Mutational analysis of a minibinder against an Actinomycetes metalloprotease

Target sequence: MNITVTRSGGLGGLIRRASVDTGGRGDAAAWQELVRRARLDAAPAYRPAPDRYVYDIEVDGRSYRVGEADLGGPMAELVDRVLAEGGRS

Starting binder, 94 residues: SKKDYIDYLLDKAEKMEKDGGTSPKDVIKLLIIIVKLLLQYIKETNISPEKREKLEKIGKRLLDELKEAEEEDEATPEQAKRFIEKAKKILKKI

Structure prediction before any mutation:
Amino acid sequence: MNITVTRSGGLGGLIRRASVDTGGRGDAAAWQELVRRARLDAAPAYRPAPDRYVYDIEVDGRSYRVGEADLGGPMAELVDRVLAEGGRS
Amino acid sequence: SKKDYIDYLLDKAEKMEKDGGTSPKDVIKLLIIIVKLLLQYIKETNISPEKREKLEKIGKRLLDELKEAEEEDEATPEQAKRFIEKAKKILKKI
């Protein structure tokens, strides 16, 4: 499973991107469970807000866009872990 | 005044960014100093508690983004320009 998170926007327009490939990893099941709990397909429709971060999340070719204000719970945990632990680009 | 001094420093940062002879990283380093001064000015100045809370939240967020930009050494001239504009906007609201 490939997970890519791009955080953009904010006050300065910074861009941060990271990716995790869970294939063959010992923690692959934990990542799959976290993605399931994130319920990305149930996220509110993205609504632009000035000076806030925007998160573009891609999981195995499926793309989701979530505003900072709507990022919470398991979805926030998923984003934080990918950005912290993922290979940067 | 403290407001005038911060305004002077922001104008200096803007000239450094526009002149192209200063790296975005060096502009970011100056902005970190300026925004720390701005946050101190917000704390000390005579404004309502509601206005102070709002400006401190925005200023602290600006400082955090500037520190991240410095650490990652990935800032662009456009991002440095945006940071300057946001700091000027905060100062004008005081």

The site on the metalloprotease centers on a glycine-rich loop, G10 to I15, which offers exposed backbone and the hydrophobic side chains of L11 and L14. Around it lie target R7, R16, D51, R52, Y53, E68 and R88. The binder approaches with helices 3 and 4 and the loop between them. All structures and binding effects are computed estimates, untested by experiment.

Each round mutates the template, the best design so far. Residues belong to the binder unless labeled as the target's.

Round 1. E68->D/E72->Q/R82->N/K86->V changes three salt-bridging residues: E68 pairs with target R7 and R16, E72 with target R88, and K86 with target D51. R82 rests on target G12. One would expect this variant to bind more weakly than the starting design, which remains the template. D68 keeps only the bridge to target R7, Q72 makes little contact, and V86 touches only target L11. A new hydrogen bond from N82 to the target G12 backbone apparently cannot offset three lost charge pairs.

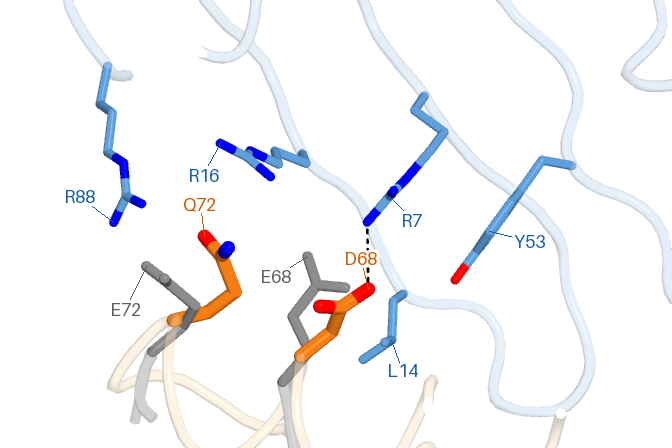
E68->D and E72->Q near target R7, R16 and R88, with old side chains gray, new ones orange and target residues blue. These views use one predicted model apiece and draw its polar contacts as dashes; some don't hold up in repeat predictions, and the text doesn't count them.

Round 2. Y5->K/A69->G/E74->N alters a noncontacting residue in helix 1, an alanine against target L14, and a loop glutamate paired with target R16. In the model, these mutations make the binder stickier, and the variant becomes the template. G69 and N74 only graze target L14 and I15, respectively, but the unchanged R82 gains a hydrogen bond to the target L11 backbone and a salt bridge with target D51. The smaller side chains may let helix 4 settle closer, though no mutation is tested alone.

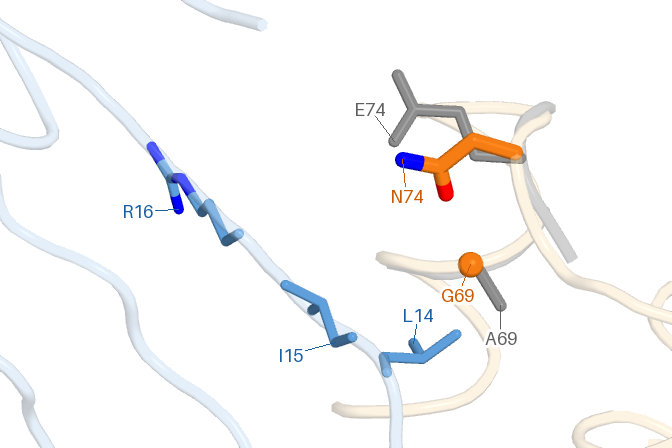
E74->N and A69->G beside target L14, I15 and R16.

Round 3. I42->V/K67->Q/E72->L/Q79->N changes two noncontacting residues, the partner of target R88, and Q79, which hydrogen-bonds to the target G13 backbone and lies against target G13 and L14. Predicted binding is superior to the template's, and all four mutations are carried forward. L72 lies along target R16, N79 bonds to the backbone of both target G12 and G13, and N74 now bonds to the target I15 backbone. The shorter amide at 79 plausibly fits the loop better, although the gain belongs to the set.

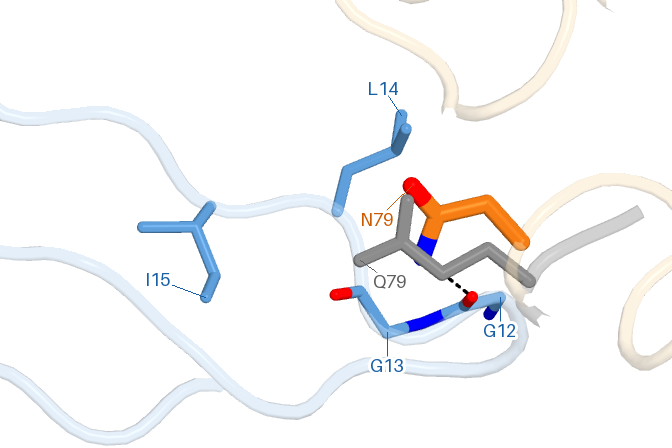
Q79->N beside target G12, G13, L14 and I15.

Round 4. L10->F/S48->P/E50->K affects helix 1, a loop and the start of helix 3, with no steady target contact at any position. The prediction is parity in affinity, so the template stays. The new residues also remain off the interface. K57 moves away from the like-charged target R52, without evident benefit.

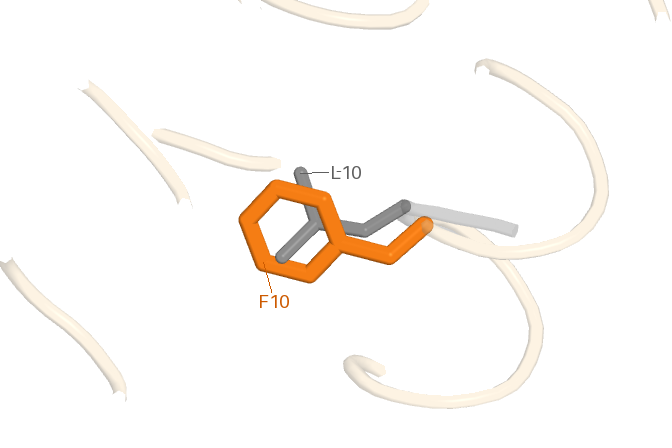
L10->F, with no target residue close enough to draw.

Round 5. D73->G/P77->K/K88->R changes noncontacting residues in helix 4 and the preceding loop. The variant is modeled as an equally effective binder and is not adopted. No new residue engages the target, and separating K57 from target R52 again makes no apparent difference.

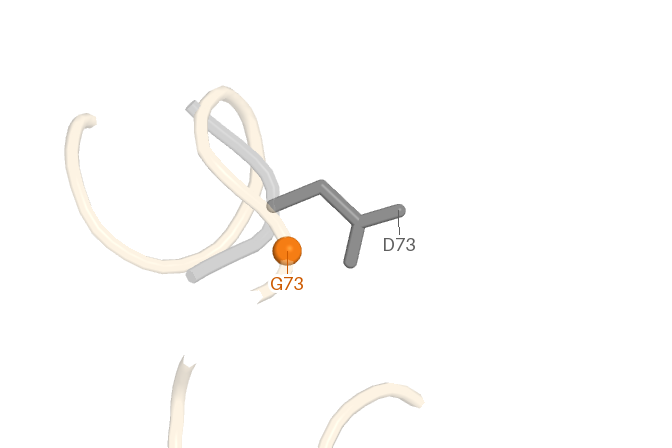
D73->G, with no target residue within drawing range.

Round 6. R61->M/L62->M/G69->A/L72->P modifies helix 3. R61 and L62 contact target L11, and R61 also pairs with target E68 while lying near target R52. G69 grazes target L14, and L72 rests on target R16. Binding is expected to be far weaker, and the template stands. M61 contacts target G10, L11 and Y53 but cannot form the salt bridge, while M62 and A69 touch target L11 and L14, respectively. P72 loses contact, and backbone bonds from N74 to target I15 and R82 to target L11 disappear. Proline may distort the helix end, compounding the lost charge pair.

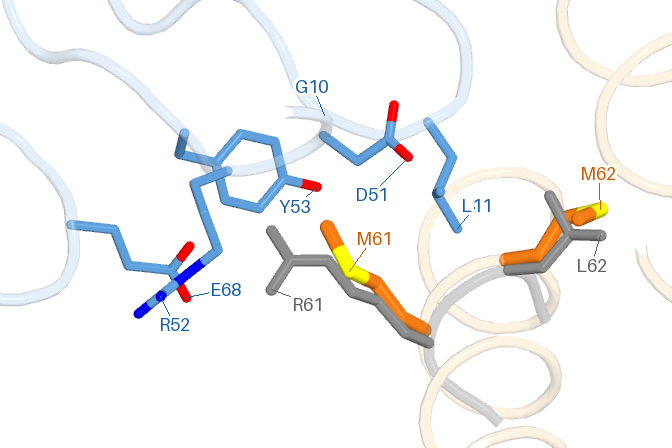
R61->M and L62->M near target L11, Y53 and E68.

Round 7. R61->Y/G69->S/N74->H/F83->I replaces the partner of target E68, the glycine near target L14, the asparagine bonded to target I15, and a phenylalanine covering target G12 and L14. These changes leave the binder far less sticky in the model and are discarded. No reliable binding arrangement emerges, so new contacts cannot be assigned. Losing polar and hydrophobic anchors together is a possible cause.

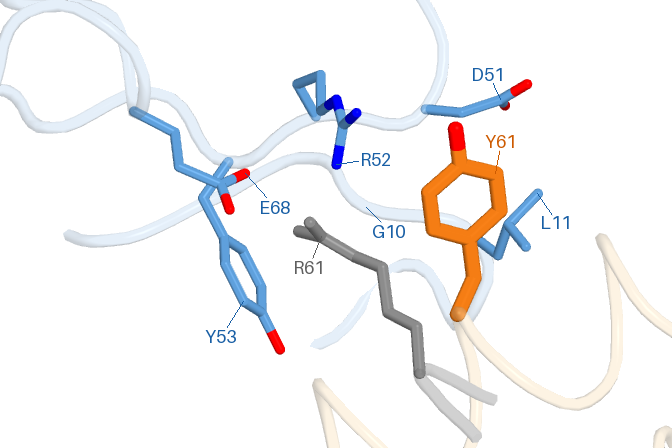
R61->Y near target L11, R52 and E68.

Round 8. R61->V/G69->I/L72->Y/F83->N again changes the arginine paired with target E68 and the two residues by target L14, along with the leucine on target R16. Computed binding is greatly inferior, and the template is kept. The binder's placement is uncertain. Isoleucine may crowd position 69, and asparagine would cover target L14 poorly.

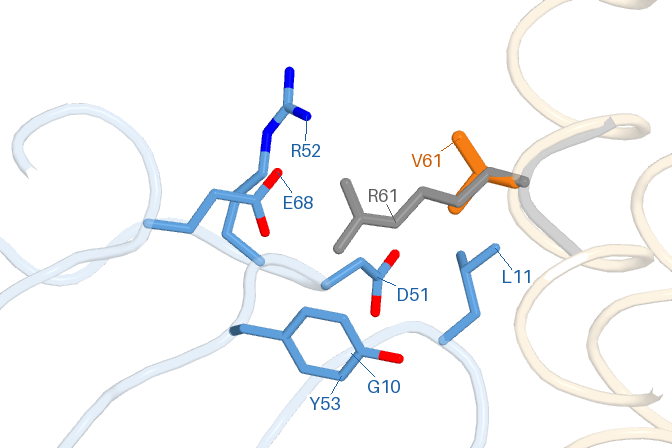
R61->V, laid onto the template's pose, near target L11, R52 and E68.

Round 9. L62->V/N79->Y/R82->N changes a leucine against target L11 and two residues that hydrogen-bond to the target loop: N79 at G12 and G13, and R82 at G10 and L11. R82 also pairs with target D51. A large affinity loss is predicted, with no dependable complex, and the template is unchanged. Tyrosine may be too bulky at 79, while N82 lacks arginine's reach and charge.

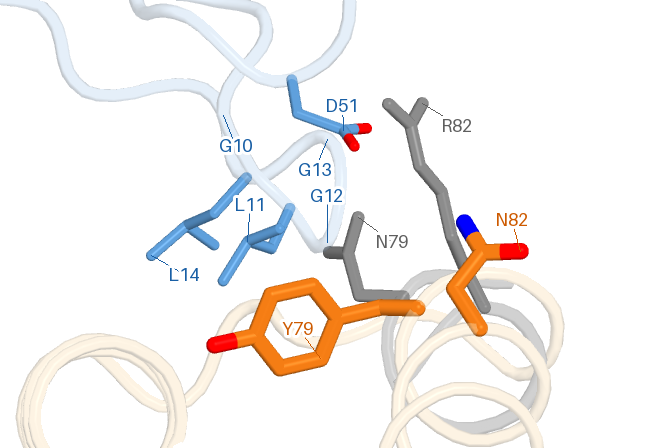
R82->N and N79->Y beside target G10 to L14 and D51.

Round 10. S23->P/P24->V/E53->K/K89->E changes four residues without steady target contacts. The variant is predicted to be about as good a binder as the template, which is retained. The replacements make no contacts either, probably explaining why even two charge reversals are tolerated.

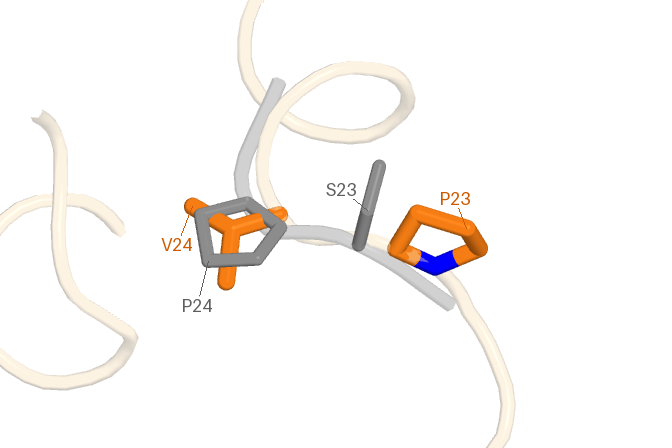
S23->P and P24->V, with no target residue near enough to show.

Round 11. I58->V/E65->S/F83->Y changes residues around the target loop. I58 grazes target L11, and F83 covers target G12 and L14. E65 contacts target G10, L11 and Y53 and hydrogen-bonds to the backbone of target L11 and G12. One would expect weaker binding, so the template stays. V58 and Y83 preserve their predecessors' contacts, and R61 gains a bond to the target D51 backbone, but S65 loses both hydrogen bonds. Serine's short reach is the likeliest cause.

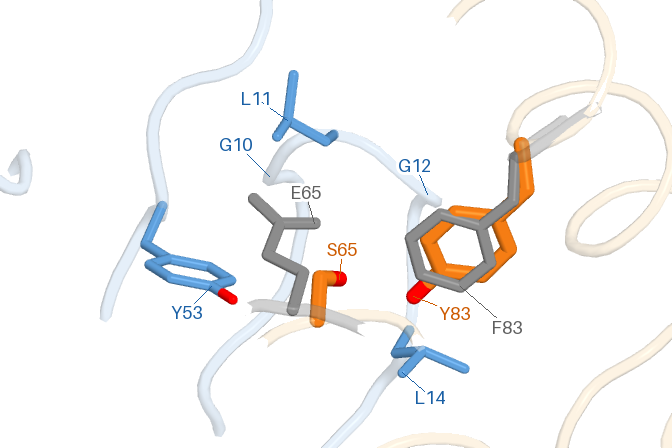
E65->S and F83->Y near target L11, G12, L14 and Y53.

Round 12. R61->Y/E65->S/N79->L/K86->Q replaces the partners of target E68 and D51, at 61 and 86, and two residues bonded to the target loop backbone. The modeled binder becomes much less sticky and is set aside. Its position cannot be established, plausibly because both helices lose polar anchors at once.

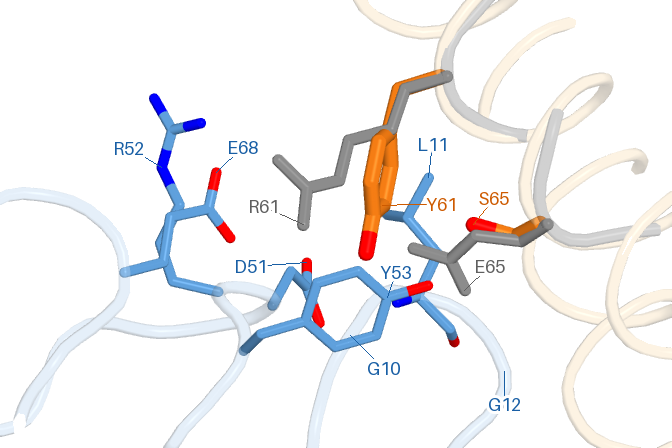
R61->Y and E65->S, superimposed on the template's pose, near target L11, G12 and E68.

Round 13. I58->V/N74->H/N79->R/K86->S alters a marginal contact with target L11, both asparagines bonded to the target backbone, and the lysine paired with target D51. Predicted binding is far inferior, and the template holds. No trustworthy complex is obtained. Larger residues may fit poorly in the asparagine positions, and serine cannot supply the salt bridge.

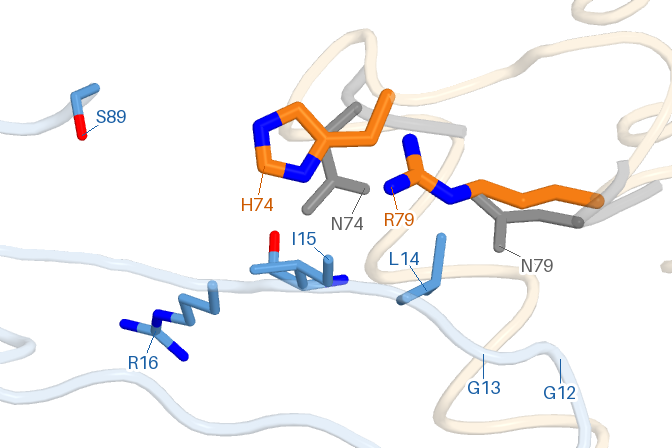
N79->R and N74->H beside target G12 to R16.

Round 14. R61->M/L62->M/N79->H changes two contacts with target L11, including the partner of target E68, and the asparagine bonded to target G12 and G13. The calculation gives a large affinity loss, leaving the template in place. The methionines sit as in round 6, and H79 touches target G13 and L14 without hydrogen bonds. Added contacts, I58 with target L11 and E65 with target Y53, seem unable to replace the lost salt bridge and backbone bonds.

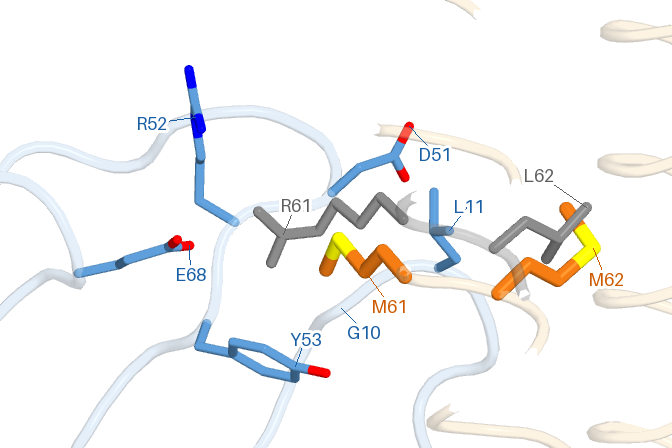
R61->M and L62->M beside target G10, L11, Y53 and E68.

Round 15. K57->R/R61->F/N74->K/R82->K changes the lysine near target R52, the arginines paired with target E68 and D51, and the asparagine bonded to target I15. The variant is a weaker predicted binder and is not kept. R57 has no steady contact, F61 lies on target L11 and Y53, and K74 bonds to the target S89 backbone. K82 only touches target G12, suggesting that positive charge alone cannot reproduce arginine's hydrogen-bond network.

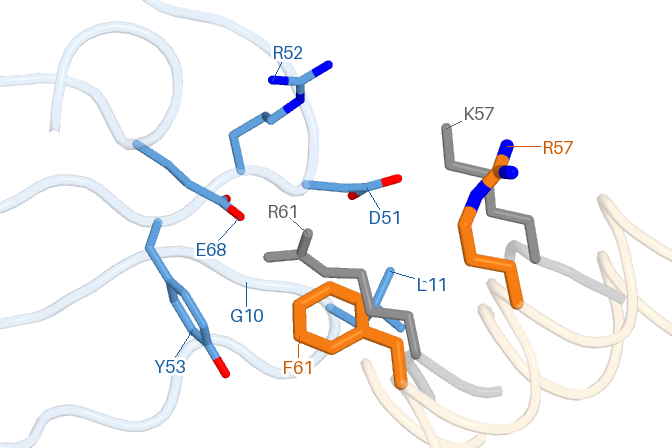
R61->F and K57->R near target L11, R52, Y53 and E68.

Round 16. R61->L/A75->Y/N79->L replaces the partner of target E68, a loop alanine grazing target L14, and the asparagine bonded to target G12 and G13. Much weaker binding is expected, and the template remains. The docking is unreliable. Neither leucine side chain can hydrogen-bond, and tyrosine may crowd the target loop.

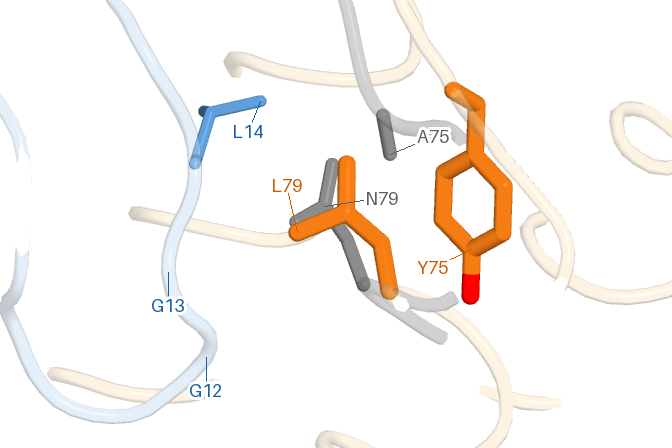
N79->L and A75->Y beside target G12, G13 and L14.

Round 17. E68->W/G69->A/L72->Q/N74->Q changes the glutamate bridging target R7 and R16 and the residues by target L14, R16 and I15, respectively. In the model the binder is far less sticky, so the mutations are dropped. W68 lies on target L14 and R16, A69 touches target L14, and Q72 bonds to target R88. Both of position 68's salt bridges vanish, as do the backbone bonds from positions 74 and 79. The added bulk may displace the target loop from its partners.

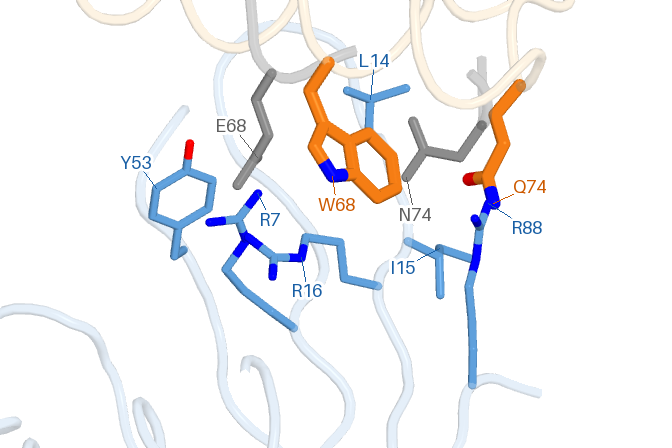
E68->W and N74->Q near target R7, L14, I15 and R16.

Round 18. R61->K/L62->V/E65->F changes three residues contacting target L11, including the partner of target E68 and the glutamate bonded to the loop backbone. Computed binding is far inferior, and the template is retained. No credible arrangement is found. Lysine preserves the charge at 61, but phenylalanine cannot make glutamate's hydrogen bonds and may obstruct the loop.

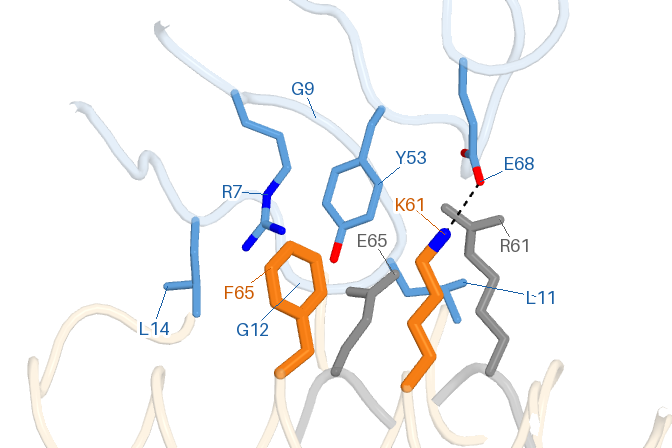
E65->F and R61->K near target L11, G12, Y53 and E68.

The best design comes from round 3 and carries Y5->K/I42->V/K67->Q/A69->G/E72->L/E74->N/Q79->N. Its interface is modeled with confidence, and it is predicted to bind better than the starting design.

Final sequence: SKKDKIDYLLDKAEKMEKDGGTSPKDVIKLLIIIVKLLLQYVKETNISPEKREKLEKIGKRLLDELQEGEELDNATPENAKRFIEKAKKILKKI

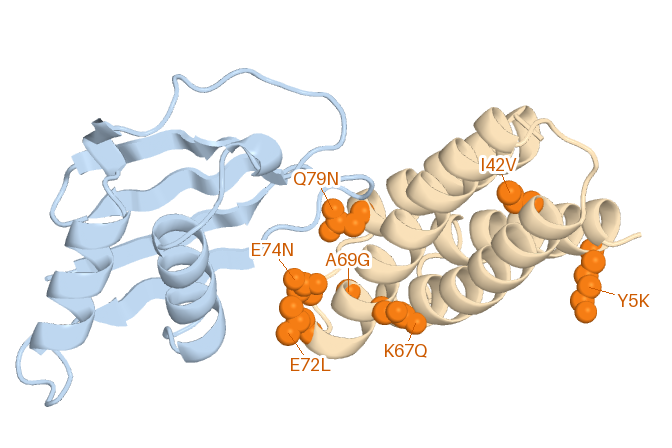
The final complex, with the target pale blue, the binder pale orange and side chains that differ from the start as orange spheres.

The predictions favor a binder that hydrogen-bonds to the target loop's exposed backbone, using glutamate at 65, asparagine at 74 and 79, and arginine at 82. Hydrophobic L62 and F83 cover target L11 and L14, L72 lies along target R16, and position 69 is best kept small. Complementary charges surround this center: R61 for target E68, binder E68 for target R7 and R16, and R82 and K86 for target D51.

The models disfavor bulky residues at 79 and trading these polar anchors for hydrophobic contact. Every variant replacing R61, E65 or N79 is predicted to bind more weakly, although each carries other mutations, so individual contributions remain inferred. Changes confined to noncontacting positions leave predicted binding about the same.